Interviewer: The starting design is an 84-residue minibinder against bacterial D-aminoacyl-tRNA deacylase.

Binder: DNIYKILELAFRRDYSLLKEAFKENGKFDFDEVLKAFKKIAKSKDSSEDEKDAVFFLGAFLLDRLDLTDSQKKEIIKVKKAIIQ

Target: MRVVIQRVRSARVDVEGHTVSSIDAGMLVLVGVARGDTDEDVSYIANKIAHLRVFNDDDGRLNASIMDSDGEVLLVSQFTLLADTRRGRRPSFGSAEAPDIAALRVESLKRALVAFGIRVRSGQFQANMDVALVNCGPVTIVIDSKEKEQPRRQKTSSFSDEVA

The predicted pose of the binder on its target:
């Protein structure tokens, strides 16, 4: 599962000229579901989103999470995040999950974020969506759940703030 | 096995205990589990927490168990009904 996280002052999704979903301050999260993703990948991504320190504290440092800022998440399915551009001029999406299964997986991510107490809004799956946002910072972060299977290069401290 | 105990584990996202409960694919009664899923998904009296637990447990079964295509279809149908 690959996500692009953008810190926003506002974001919305329009379908056929109508706003179907909007948030004020928070995160826009674009989600690409890969073939072979499980709800363990969903849990990894949800935990990263919930604890990611990309909001400013009182000192202006990136030291607050979405939960600390009381912001909302706007969740938008975007299978094109899984584009393979290495072959030919046209991108290929062979690693992208089938649409019906991808929709259920995005719903799993929404439910996992709500379980953290995060307010989550979503776009319309399989619709042509116009996504409008004001990236605040800018702050843009890419996370791929495949990294849960790889050792980190830097060791974390021995403090008990490690997340399982 | 007690489906309500398993649904409590699913509500908490307790992967380790769910994996232990299902480590032998042939030891659970799929038809009884599916019957409970259908009842919760279609009931007006079921809580959002119960529906969430069914949605998650359905995904866990699809991801972890060697289900038949018919069994997979039934679980997917239940999950779609919950989000409608």
């Amino acid at each position: 599962m690959r996500v692009v996280i953008q810190r926003v002052r506002s974001a919305r999704v329009d379908v056929e000229g109508h706003t179907v979903s909007s948030i004020d301050a928070g995160m826009l999260v674009l989600v690409g579901v890969a073939r072979g993703d499980t709800d363990e990948d969903v849990s990894y991504i949800a935990n990263k989103i919930a604890h990611l320190r990309v909001f400013n504290d009182d000192d202006g440092r990136l030291n607050a999470s979405i939960m600390d800022s009381d912001g909302e998440v706007l969740l938008v399915s975007q299978f094109t995040l899984l584009a393979d551009t290495r072959r030919g001029r046209r991108p290929s999406f062979g690693s992208a999950e089938a649409p019906d299964i991808a929709a259920l997986r995005v719903e799993s991510l929404k439910r996992a974020l709500v379980a953290f107490g995060i307010r989550v809004r979503s776009g319309q799956f399989q619709a042509n969506m116009d996504v409008a946002l004001v990236n605040c910072g800018p702050v843009t972060i890419v996370i791929d759940s495949k990294e849960k299977e790889q050792p980190r290069r830097q060791k974390t401290s021995s403090f008990s703030d490690e997340v399982a | 096995d007690n489906i309500y105990k398993i649904l409590e584990l699913a509500f908490r996202r307790d992967y380790s205990l769910l994996k232990e409960a299902f480590k032998e694919n042939g030891k659970f009664d799929f038809d009884e589990v599916l019957k409970a899923f259908k009842k919760i998904a279609k009931s007006k009296d079921s809580s959002e927490d119960e529906k969430d637990a069914v949605f998650f447990l359905g995904a866990f079964l699809l991801d972890r168990l060697d289900l038949t295509d018919s069994q997979k279809k039934e679980i997917i149908k239940v999950k779609k009904a919950i989000i409608q």

How does it sit?

Designer: It lies against a mostly helical patch. From the binder's fourth helix, Phe55 rests on target Leu104, Glu107, Ser108 and Arg111, while Asp52 and Asp63 form salt bridges with target Arg111 and Arg105. Its second helix meets target Asp39 and Glu40, and its fifth runs from target Asp100 to Glu107. These structures, and every verdict on binding, come from computation rather than measurement.

Interviewer: Does the binder mutation D63I favour or disfavour binding?

Designer: Besides pairing with target Arg105, Asp63 touches Thr38 and hydrogen-bonds to the backbone of Asp39, close to that residue's negative charge. The mutation is predicted to disfavour binding strongly. No reliable placement emerges, plausibly because isoleucine can supply neither the salt bridge nor the hydrogen bond.

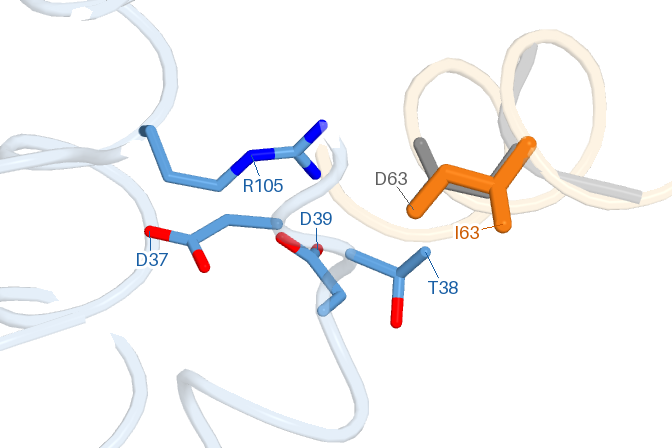
D63I overlaid on the starting pose, with the old side chain gray, the new one orange, and target Asp37, Thr38, Asp39 and Arg105 blue. Here and below, any dashes link polar atoms that lie close in one sampled model; only those that persist from model to model count as bonds in the text.

Interviewer: Evaluate D52E with F56H: better binder, worse, or equivalent?

Designer: Asp52 pairs with target Arg111, and Phe56 grazes target Asp39. The prediction is a far worse binder, with no dependable bound structure. A longer acid may fit poorly, or histidine may be too polar, but the effects can't be separated.

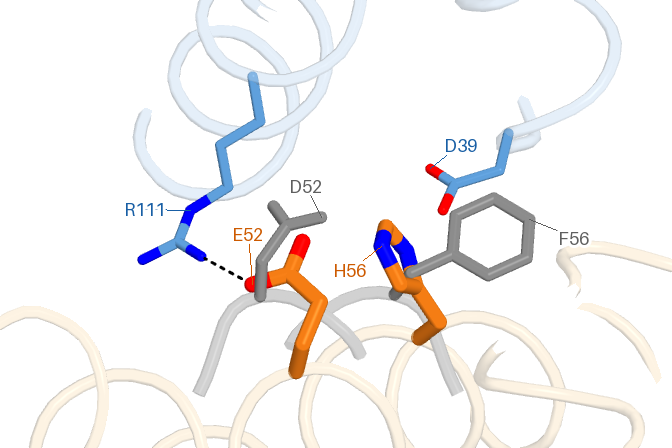
D52E and F56H beside target Asp39 and Arg111.

Interviewer: Would F11Y with K80E hurt how it sticks?

Designer: Phe11, in the first helix, has no lasting target contact, while Lys80, in the fifth, forms a salt bridge with target Asp100. No, the predictions show no real effect, so the starting design stays. Tyr11 remains off the interface, Glu80 only brushes target Leu104, and binder Phe55 loses its contact with that leucine. The Lys80 salt bridge seems dispensable here.

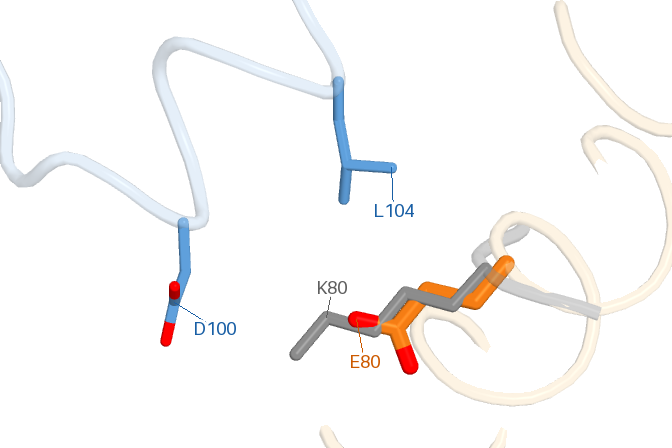
K80E beside target Asp100 and Leu104.

Interviewer: Would K51D be a gain or a loss?

Designer: Lys51 sits in the fourth helix without consistently touching the target. A large predicted loss, with the binder's position left uncertain. The contacts don't explain it, though an acid so near binder Glu48 and Asp52 might unsettle the helix.

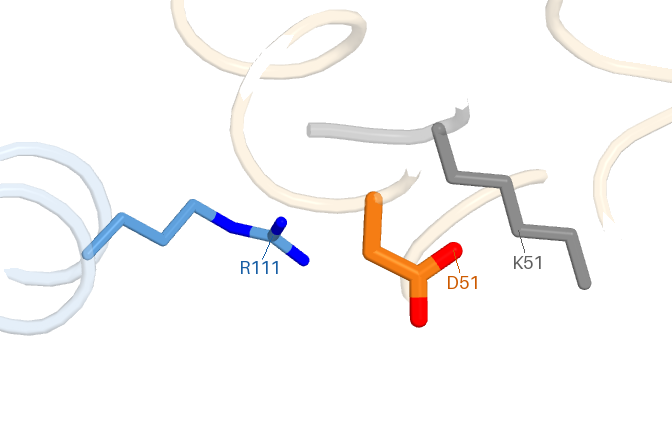
K51D overlaid on the starting pose, with target Arg111.

Interviewer: Any binding penalty from K19F with D63E?

Designer: Lys19, in the second helix, pairs with target Glu40, and Asp63 links target Arg105 to the Asp39 backbone. Yes, a heavy computed penalty, and no convincing complex. Phenylalanine removes a charge pair, and glutamate may be too long for aspartate's niche. Either could be responsible.

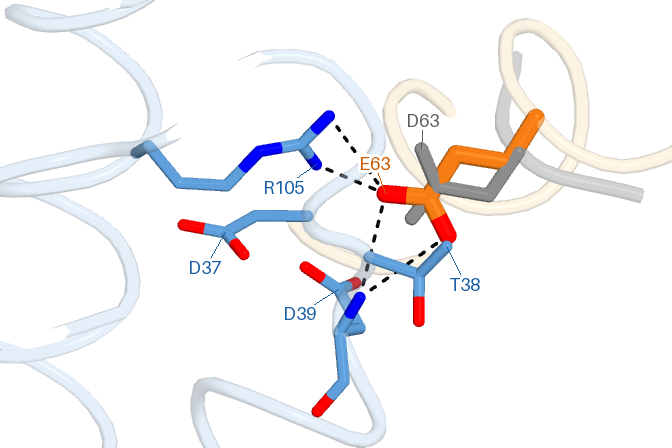
D63E among target Asp37, Thr38, Asp39 and Arg105.

Interviewer: Is D63K favourable or unfavourable for binding?

Designer: This replaces the same aspartate beside target Thr38, Asp39 and Arg105. It is modelled as highly unfavourable, and the binder finds no settled position. Lysine might seem suited to the nearby acids, but it would probably repel Arg105, and it cannot accept a backbone hydrogen bond.

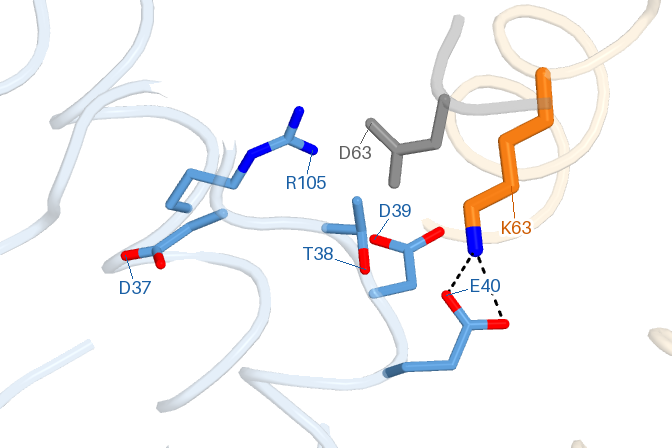
D63K among target Asp37, Thr38, Asp39, Glu40 and Arg105.

Interviewer: Is the variant with F56W and K80V better, worse, or equivalent?

Designer: Phe56 lightly touches target Asp39, and Lys80 pairs with target Asp100. It is predicted to bind far worse, with no trustworthy arrangement to inspect. Since an earlier variant tolerated losing Lys80, tryptophan's bulk is a suspect, but valine is also a poor helix former.

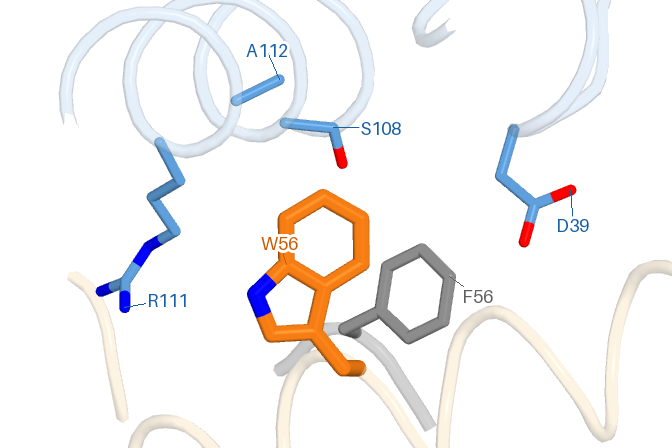
F56W near target Asp39, Ser108, Arg111 and Ala112.

Interviewer: Would K79L with I83M hurt binding?

Designer: Both are in the fifth helix, where Lys79 skims target Leu104 and Ser108, and Ile83 rests on Glu107. No, they're predicted to help, and this variant becomes the current lead. Leu79 settles against target Leu104, while Met83 spans Ala103, Leu104 and Glu107. Binder Asp63 also loses its close approach to the charge of target Asp39. Better nonpolar coverage around Leu104 probably contributes, though the credit belongs to the pair.

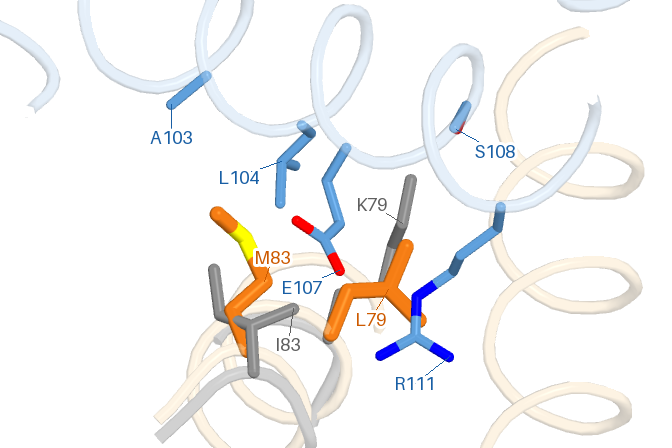
K79L and I83M with target Ala103, Leu104, Glu107, Ser108 and Arg111.

Interviewer: F55D with A59W: gain or loss?

Designer: Phe55 covers target Leu104, Glu107, Ser108 and Arg111. Ala59, a helical turn along, just reaches target Asp39, Arg105 and Ser108. A large loss is predicted against the current lead, with no clear binding mode. Aspartate would put a charge where a ring made broad contact, and tryptophan may overcrowd the interface.

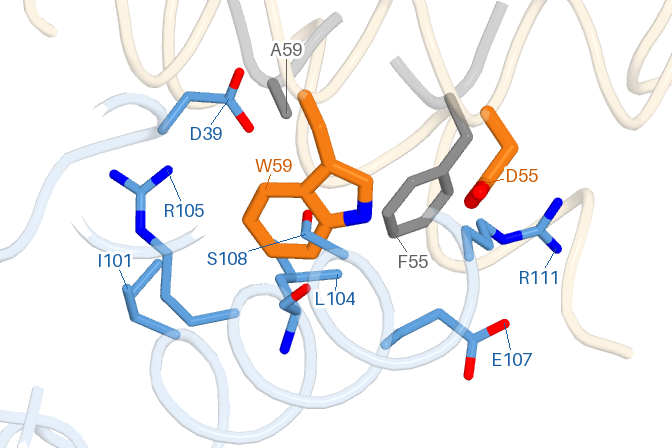
F55D and A59W overlaid on the earlier design's pose, near target Asp39, Leu104, Arg105, Glu107, Ser108 and Arg111.

Interviewer: Is there a penalty for Y15F with A59M?

Designer: In the current lead, Tyr15 of the second helix lies against target Asp39 and Glu40 and hydrogen-bonds to Asp39. Ala59 has only its glancing contacts. None; the pair brings a predicted bonus and is carried forward. Phe15 contacts target Asp39 and Ser43, and Met59 reaches Leu104 and Arg105, perhaps filling space that alanine left empty. Neither mutation is tested alone, and other contacts shift. Binder Arg64 gains a salt bridge with target Glu40, and Asp63 again nears the charge of Asp39, while binder Arg13 and Met83 let go of Ala115 and Ala103, respectively.

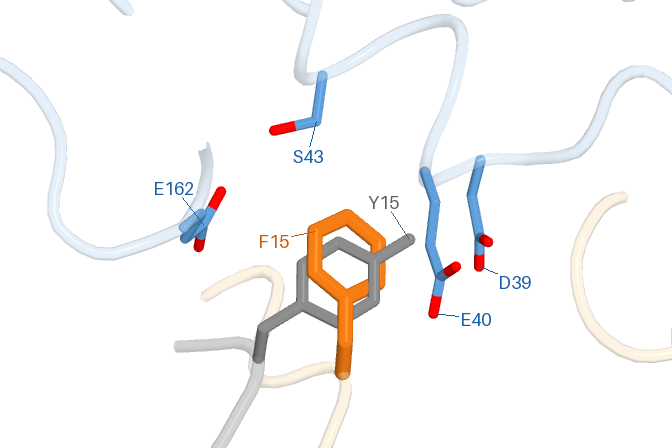
Y15F beside target Asp39, Glu40 and Ser43.

Interviewer: Do F15T and D52Y together favour or disfavour binding?

Designer: Phe15 sits on target Asp39 and Ser43, and Asp52 still pairs with Arg111. They strongly disfavour predicted binding. Thr15 hydrogen-bonds to Asp39 but lacks the ring's packing, and Tyr52 leans on Arg111 without a salt bridge. The cost could come from too little side chain at 15, too much at 52, or both.

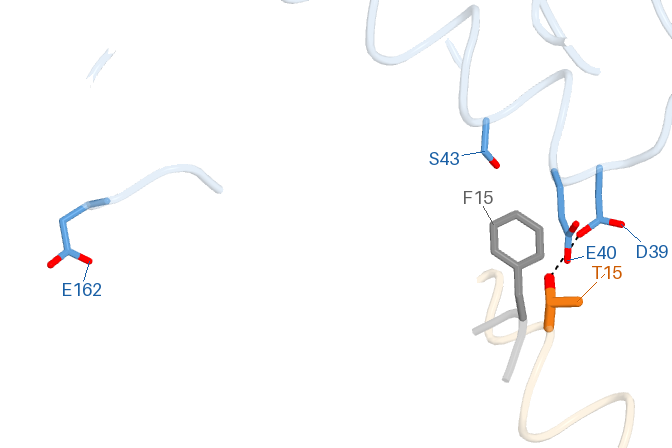
F15T beside target Asp39, Glu40 and Ser43.

Interviewer: How does D52T alone rate: better, worse, or equivalent?

Designer: It replaces the aspartate bridging to target Arg111. A better binder, by prediction, and it becomes the current lead. Thr52 both hydrogen-bonds to Arg111 and lies against it. Binder Glu48 takes over the salt bridge, and Phe56 gains contact with target Arg111 and Ala112, although Ile76 and Lys80 lose packing against target Ile101 and Asp100. A compact, neutral, polar residue seems to let its neighbours gather around the arginine.

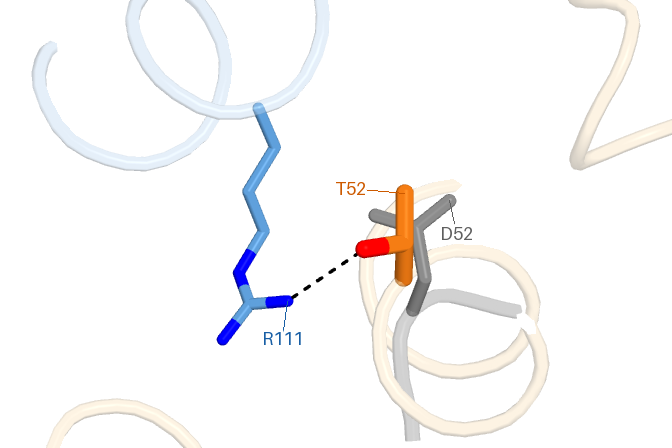
D52T beside target Arg111.

Interviewer: Would R13M weaken the binder's hold?

Designer: Arg13, in a binder loop, touches target Ala112. No, little change is expected, and the current lead keeps its arginine. Met13 contacts target Ser43 instead, apparently an even trade.

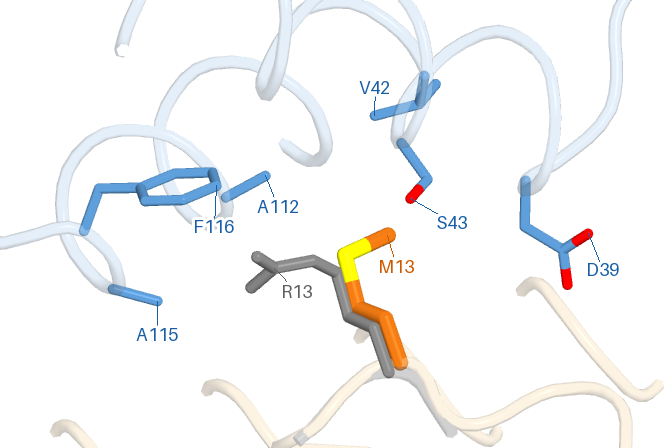
R13M near target Val42, Ser43, Ala112, Ala115 and Phe116.

Interviewer: Would K80L with M83I be a gain or a loss?

Designer: In the current lead, Lys80 pairs with target Asp100, and Met83 touches Glu107 and, once again, Ala103. A predicted loss. Leu80 meets target Asp100 and Leu104, and binder Ile76 regains Ile101, but Ile83 reaches only Glu107. Farther off, binder Phe15 loses contact with target Glu40 and Ser43, and Lys19 loses its salt bridge to Glu40. Packing gained along the fifth helix may come at the second helix's expense.

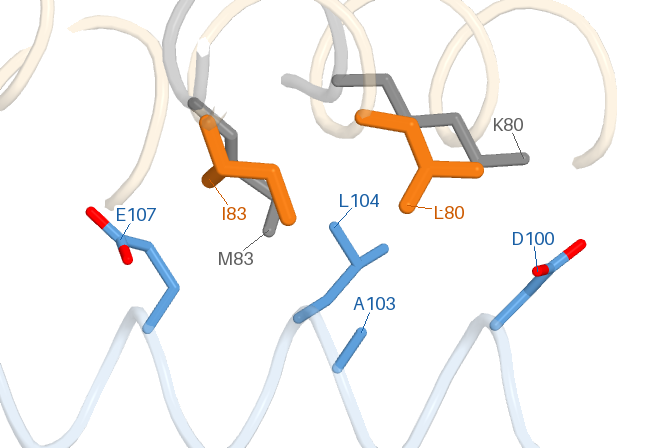
K80L and M83I with target Asp100, Ala103, Leu104 and Glu107.

Interviewer: Any penalty from D63N with M83I?

Designer: Asp63 still engages target Thr38, Arg105 and the Asp39 backbone, and Met83 covers Ala103 and Glu107. Yes, a computed penalty. Asn63 keeps Thr38 and hydrogen-bonds to Arg105, but the salt bridge and backbone bond disappear. Ile83 misses Ala103, while binder Ile76 gains target Ile101 and Phe15 loses Glu40. The charge at 63 may be worth its repulsion from Asp39, though M83I could also account for the decline.

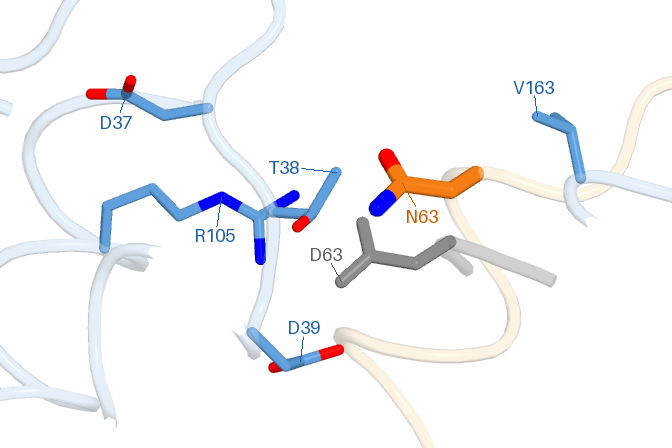
D63N among target Asp37, Thr38, Asp39 and Arg105.

Interviewer: Does F56L with L79Q favour or disfavour binding?

Designer: Phe56 now lies across target Ser108, Arg111 and Ala112, whereas Leu79 only grazes Leu104. The pair is predicted to disfavour binding. Gln79 does rest against Leu104, but Leu56 hardly reaches target Asp39 and Ser108. Binder Glu48 loses its bridge to Arg111, and Arg64 and Met83 lose packing against target Glu40 and Ala103. Leucine may be too small to replace the ring, though its effect isn't isolated.

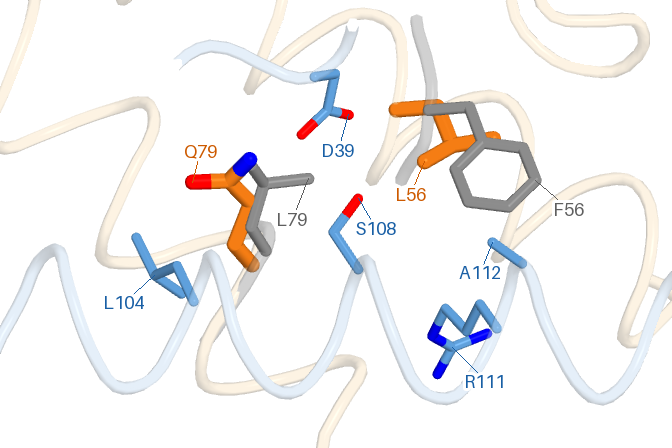
F56L and L79Q with target Asp39, Leu104, Ser108, Arg111 and Ala112.

Interviewer: Which design comes out best overall?

Designer: The one carrying Y15F, D52T, A59M, K79L and I83M. It is predicted to bind far better than the start, and its interface is modelled with confidence.

Final sequence: DNIYKILELAFRRDFSLLKEAFKENGKFDFDEVLKAFKKIAKSKDSSEDEKTAVFFLGMFLLDRLDLTDSQKKEIIKVLKAIMQ

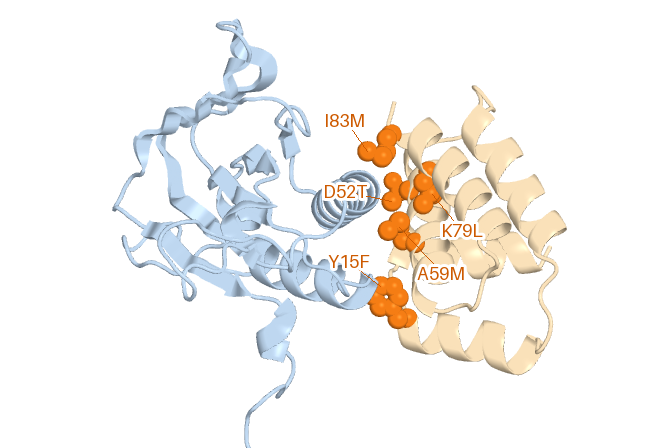
The final complex, with the target pale blue, the binder pale orange, and side chains that differ from the start as orange spheres.

Interviewer: So what does this target want from a binder?

Designer: The predictions favour a nonpolar centre with polar partners around it. Binder Phe55, Phe56 and the flexible Met59 cover the target helix from Leu104 to Ala112, with Ile76 on Leu104 and the long Met83 reaching Ala103. Leu79 arrived alongside Met83 but ends up with little contact. An aromatic ring at binder position 15 suits the surface by target Asp39 and Ser43.

Among polar residues, they favour aspartate at 63 for target Arg105 and the Asp39 backbone, threonine at 52 with Glu48 for target Arg111, and the positive Lys19 and Arg64 for target Glu40. Binder positions 11, 13 and 80 tolerate at least some change.

They argue against isoleucine or lysine at 63 and aspartate at 51, each harmful alone. On the less direct evidence of paired mutations, they also discourage other replacements of Asp63, glutamate or tyrosine at 52, tryptophan at 56 or 59, and giving up the phenyl rings at 15, 55 and 56.